An exposed strand edge beside a helix asks two kinds of chemistry of a binder: hydrogen bonds to satisfy the polar backbone, and a complementary surface to cover nonpolar side chains. Such was the site on the double-stranded RNA-binding domain of Xenopus laevis interferon-inducible double-stranded RNA-dependent protein kinase activator A homolog B.

The target sequence was: TPIQLLHEFGTKTGNHPVYTLEKAEGQAHNPSFTFRLVIGDITSLGEGPSKKTPKQKAAEFALNILRG

The starting nanobody was: QVQLVESGGGLVQAGGSLRLSCAASGRTISNYVVGWYRQAPGKQRELVAAINSENTEAYGDFVKGRFTISRGNAKNTVYLQMNSLSVEDTAVYYCAAIDERTYGYYRFSEAGFKYWGQGTQVTVSS

Computed backbone of the complex, before any changes:
């Protein structure tokens, strides 16, 4: 998964990823969660209908930027 | 072909705000990664913010919550809202884009962006 891959990348580079719940909003039947990810010199923000999906999105985008 | 045009730059006093726009033409860029980069004289070009097709955002550490990237509603336009500006933000700001489907999972960087705007100058005075 992107989260696991980012953890492995962070261990190799010495940069620890930190996830923080930034926002929880929306209706009970259509919730929206935003997580903030900080790793190295990158901050990424992912959004999704569960707490897990935003973390995966933020991790994936951070990896795309860091490995580029 | 995609053409990118930046606007919204200018002279602003420290503590002020600017909103940069990157208007795309030629193709719809909703499936593109769009990034804002900046370059001050004598310095390397650096990532300010990026947004992907799922509206996941990323920012350089120097942004510290002051800037926000977003897509326009109907749109072939990407914005950078810049608040709490300081003299250190003085630079030429460039919009860049690449079709997300052209790169693999871990494969975009400054060198990988295919389309670039001509830049807009932001000057912050004290």
């Amino acid at each position: 998964t992107p989260i696991q891959l980012l953890h492995e990348f962070g261990t190799k580079t010495g940069n620890h990823p930190v996830y923080t719940l930034e926002k929880a909003e929306g209706q009970a039947h259509n919730p929206s969660f935003t997580f903030r990810l900080v790793i190295g010199d990158i901050t990424s923000l992912g959004e999704g209908p569960s707490k897990k999906t935003p973390k995966q999105k933020a991790a994936e985008f951070a990896l795309n930027i860091l490995r580029g | 072909q995609v053409q990118l045009v930046e606007s919204g730059g200018g002279l602003v006093q420290a503590g002020g705000s600017l909103r940069l726009s990157c208007a795309a033409s030629g193709r719809t860029i909703s499936n593109y990664v769009v990034g804002w980069y900046r370059q001050a004289p004598g310095k390397q070009r650096e990532l300010v913010a990026a947004i992907n097709s799922e509206n996941t955002e990323a920012y350089g550490d120097f942004v510290k919550g002051r800037f926000t990237i977003s897509r326009g509603n109907a749109k072939n336009t990407v914005y950078l809202q810049m608040n709490s500006l300081s003299v250190e933000d003085t630079a030429v700001y460039y919009c860049a884009a690449i079709d997300e489907r052209t790169y693999g999972y871990y494969r975009f960087s400054e060198a990988g962006f295919k389309y670039w705007g001509q830049g807009t100058q932001v000057t912050v005075s004290s």

Numbering runs sequentially along each chain rather than by an antibody scheme. Every structure and binding outcome described here was computed, not measured.

Initially, the binder's CDR2 and adjoining framework paired with target D41, T43, S44 and L45. Several binder side chains surrounded target F61 on the helix, while CDR3 reached target N64, I65 and G68. Each mutant was built from, and compared with, the best design so far, the incumbent.

The first mutant combined T56V, E57T and F108L. Binder T56 had touched target F61, E57 had bonded through its backbone to target S44 and L45, and F108 had covered target F61, N64 and I65. The verdict was likely worse binding. No reliable pose emerged, leaving the cause unclear.

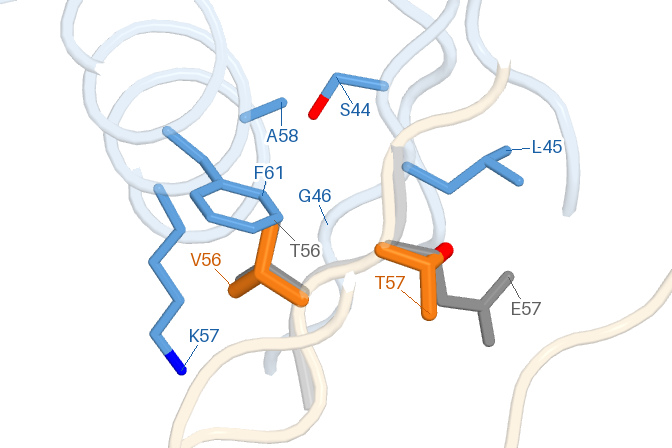
T56V and E57T near target S44, L45 and F61, with old side chains gray, new ones orange and target residues blue. Here and below, any dashes link polar atoms that lie close in one sampled model; only those that persist from model to model count as bonds in the text.

Next came T56I, A58S and Y106V. Binder T56 and A58 had met target F61, with A58 also against target S44, while Y106 grazed target L5, N64, R67 and G68. For this binder, the swaps were predicted to hinder binding severely. The complex could not be placed with confidence, so no contact could be blamed.

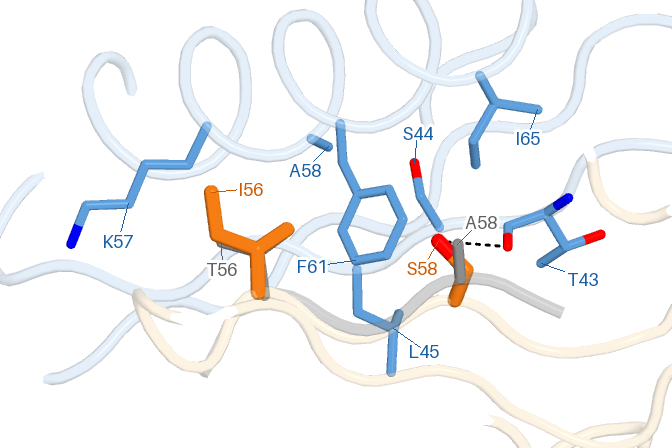
A58S and T56I beside target S44, L45 and F61.

V33T, E57T, Y106G and F108L altered two contacts with target F61 (binder V33 and F108), the strand-pairing E57 and the peripheral Y106. When they entered the incumbent, predicted binding improved, and all four were carried forward. T33, T57 and L108 preserved their predecessors' contacts, L108 added a backbone hydrogen bond with target N64, and binder T56 reached target K57. Glycine may have let CDR3 settle against the helix, although no swap was isolated.

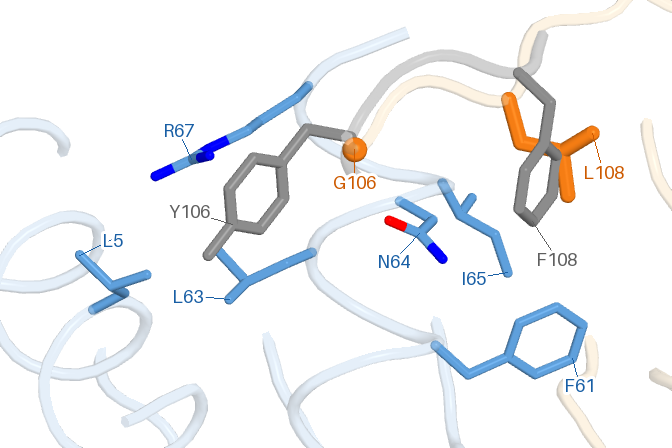
F108L and Y106G near target F61, N64, I65 and R67.

T33F, N52W and Y59T replaced two neighbours of target F61 and a tyrosine that lay against target L45 and bonded to the T43 backbone. The set was likely a major setback. Its pose was uncertain, though two added aromatics could plausibly have crowded target F61.

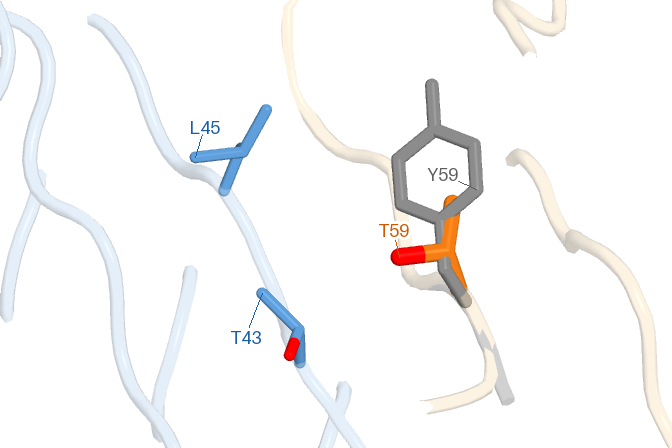
Y59T beside target T43 and L45.

In N52V, N55L and R107Y, the outgoing residues had respectively contacted target F61, skimmed L45 and brushed N64. In short, binding was likely much worse. No dependable geometry was available to explain it.

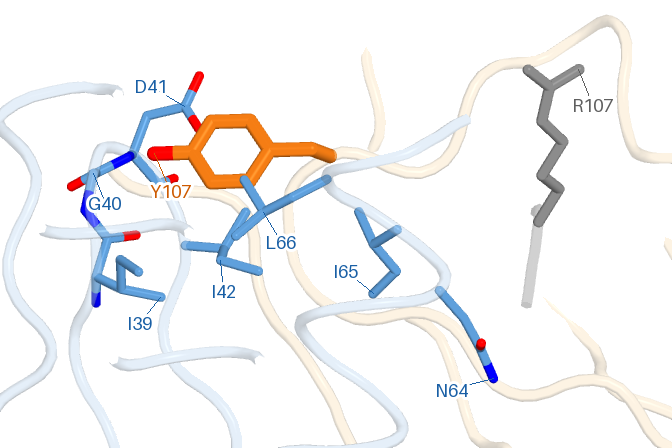
R107Y, overlaid on the earlier design's pose, with target D41, I42, N64 and I65.

Among I98V, S109G and F113Y, only the serine had a steady target partner, G68. Together the swaps helped modelled binding, and this mutant became the incumbent. Binder G109 formed a backbone hydrogen bond with target G68, while V98 and Y113 made no lasting contact. Glycine's freedom may have permitted that bond, though the other swaps could have shaped the loop indirectly.

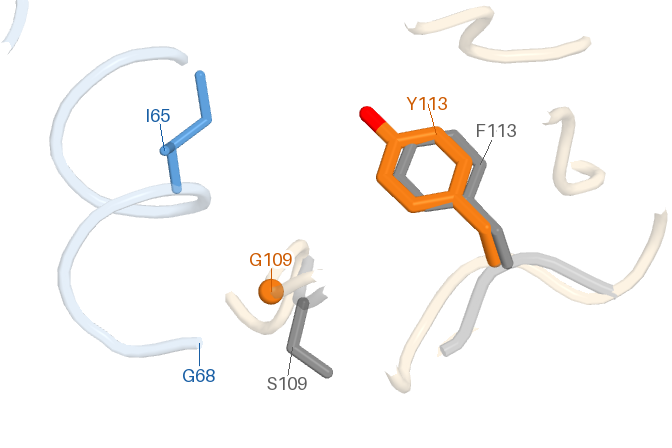
S109G and F113Y with target I65 and G68.

T57E, A58L, G106Y and G109T changed two binder residues along target S44 and two glycines near target G68. Introducing them greatly weakened predicted binding. The binder found no convincing position; larger side chains may have obstructed close backbone approach in either region.

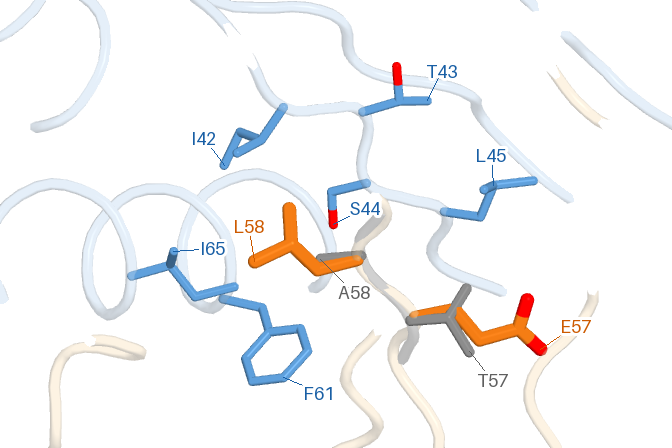
A58L and T57E, superimposed on the earlier design's pose, near target S44, L45 and F61.

T33V, R101K and G106Y followed. Binder T33 had touched target F61, R101 had no stable partner, and G106 lightly met target L63, N64, R67 and G68. This was likely a large step backward. V33 still met target F61, K101 stayed unengaged, and Y106 grazed only target N64. These modest changes explained little, although lost glycine flexibility was a possible cause.

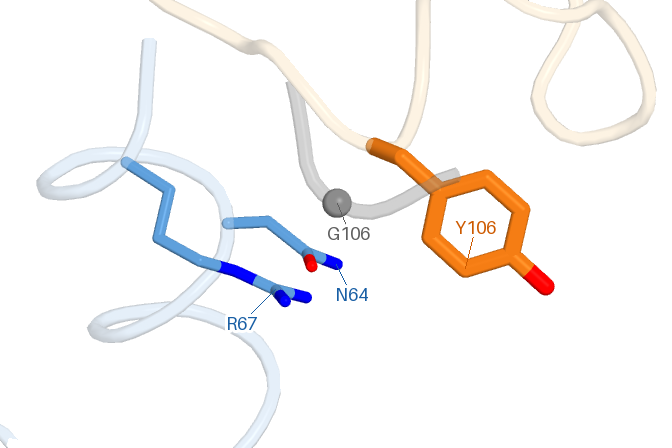
G106Y near target N64 and R67.

N55Y, R107E and L108H replaced two marginal contacts and the leucine that covered target F61, N64 and I65. The result was likely far worse binding. Y55 and E107 had no steady partners, and H108 merely skimmed the helix end, without the backbone bond to target N64. Losing that bond and the nonpolar cover probably contributed.

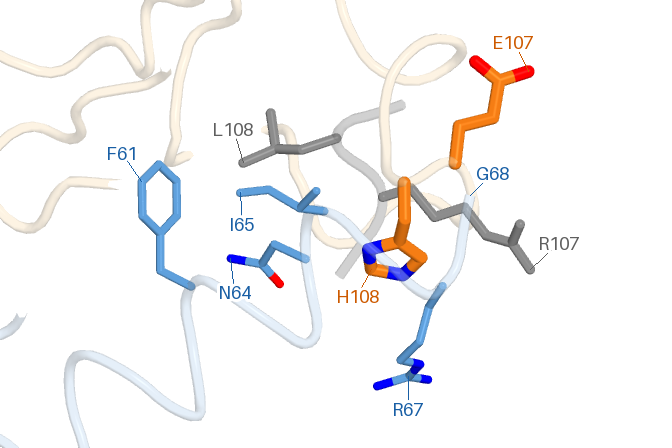
L108H and R107E facing target F61, N64, I65 and R67.

Y32F, T102D and A111R involved binder residues with no persistent target contact. They were predicted to be roughly binding-neutral, and the incumbent stayed. The replacements were equally unengaged, which presumably explained the indifference.

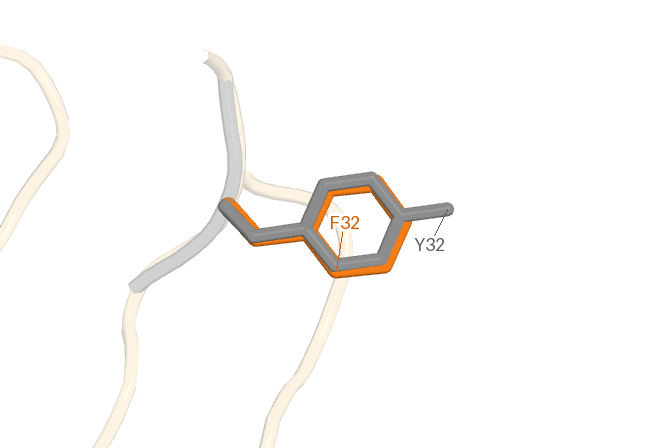
Y32F, with no target residue close enough to draw.

N55W, T56I and T57L lay in CDR2, where N55 grazed target L45, T56 met target K57 and F61, and T57 paired with the strand. With these swaps, computed binding weakened. I56 additionally reached target G46, L57 leaned on target L45, and binder E54 formed a salt bridge with target K57, but binder A58 lost target S44. The extra contacts may have come at the expense of fit along the strand.

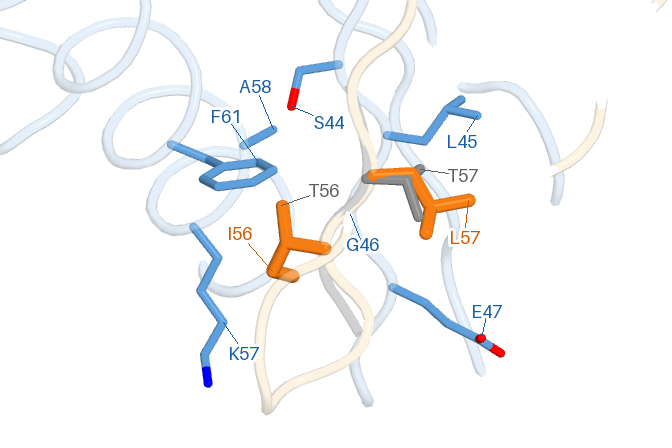
T56I and T57L against target L45, G46, K57 and F61.

N52L, T57R and L108W enlarged a neighbour of target F61, the partner of target S44 and L45, and the leucine bonded to target N64. They were likely a severe setback. The pose was unresolved, so crowding remained a conjecture.

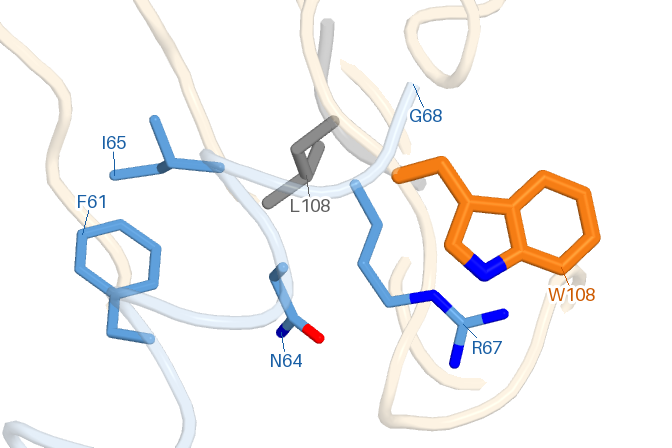
L108W near target F61, N64 and I65.

N52S, T56I, T57S and Y103F revisited the binder's contacts with target F61, K57 and the strand, plus a tyrosine brushing target N64. The outcome was likely poorer binding. S52 and S57 retained their contacts and I56 added target G46, but F103 disengaged and binder Y59 lost target L45. Again, side-chain fit along the strand may have suffered.

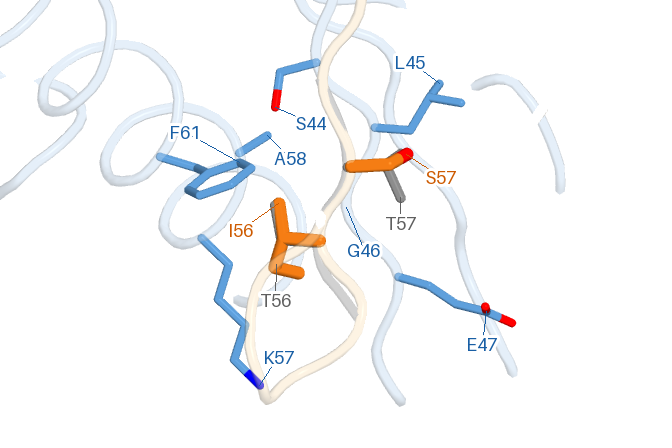
T56I and T57S alongside target S44, L45, G46 and K57.

N52V, T57V and G106T altered residues that respectively touched target F61, paired with the strand and skimmed the helix end. They were expected to hinder binding greatly. No trustworthy pose resulted, but the loss matched earlier mutants that replaced binder N52 or G106.

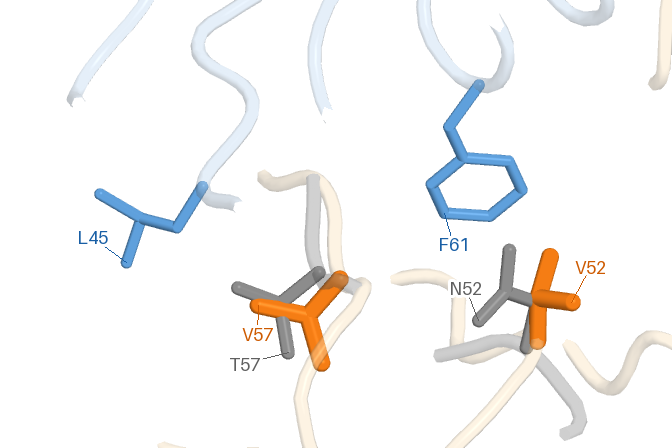
T57V and N52V near target L45 and F61.

T102D, Y103I and Y105G changed a CDR3 stretch where only Y103 had even brushed the target, at N64. On their introduction, predicted binding improved, and the mutant became the incumbent. D102 and I103 lacked steady contacts, G105 grazed target R67, and the binder's G106 backbone gained a hydrogen bond to that arginine, although L108 lost target I65. A more pliable loop may have allowed the bond, but the credit belonged to the set.

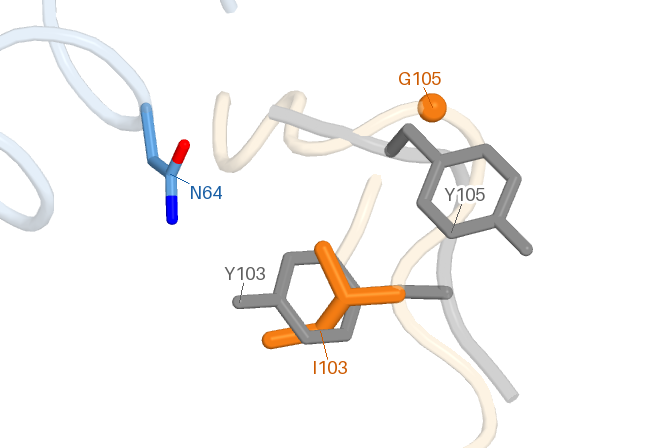
Y105G and Y103I near target N64.

T56V, R101K and G106Y replaced the threonine against target K57 and F61, an unengaged arginine, and the glycine bonded to target R67. The combination was likely a large setback. V56 kept its contacts and K101 made none, while Y106 rested on target E60 and N64 without the R67 bond. Aromatic contact apparently could not replace what glycine allowed.

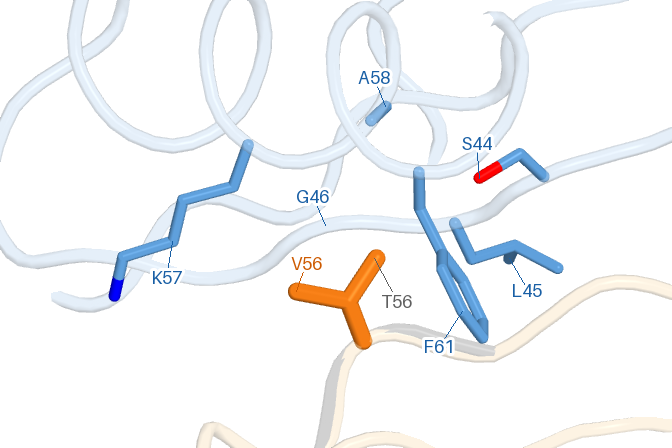
T56V beside target K57 and F61.

The best design overall, predicted to bind far better than the start, carried V33T, E57T, I98V, T102D, Y103I, Y105G, Y106G, F108L, S109G and F113Y.

Its sequence was: QVQLVESGGGLVQAGGSLRLSCAASGRTISNYTVGWYRQAPGKQRELVAAINSENTTAYGDFVKGRFTISRGNAKNTVYLQMNSLSVEDTAVYYCAAVDERDIGGGRLGEAGYKYWGQGTQVTVSS

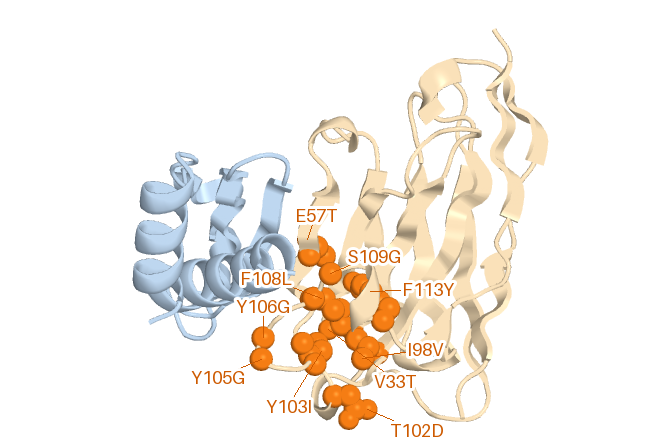
The final complex, with target pale blue, binder pale orange and side chains differing from the start as orange spheres.

The predictions favored backbone hydrogen bonding in both regions of the site. Binder T57, Y59 and D61 paired with target L45, S44, T43 and D41, while binder G106, L108 and, when introduced, G109 bonded to target R67, N64 and G68. That helix end appeared to suit a glycine-rich loop with leucine at 108. Target F61 was best surrounded by the binder's compact T33, A50, N52, T56 and A58, with framework L47 covering target I65.

Because swaps came in groups, the cautions are inferences. Every mutant replacing binder N52, T56, A58, G106 or L108 fared worse. The predictions thus argued against bulk around target F61, greater hydrophobicity in CDR2, and side-chain contacts bought at the cost of backbone bonds.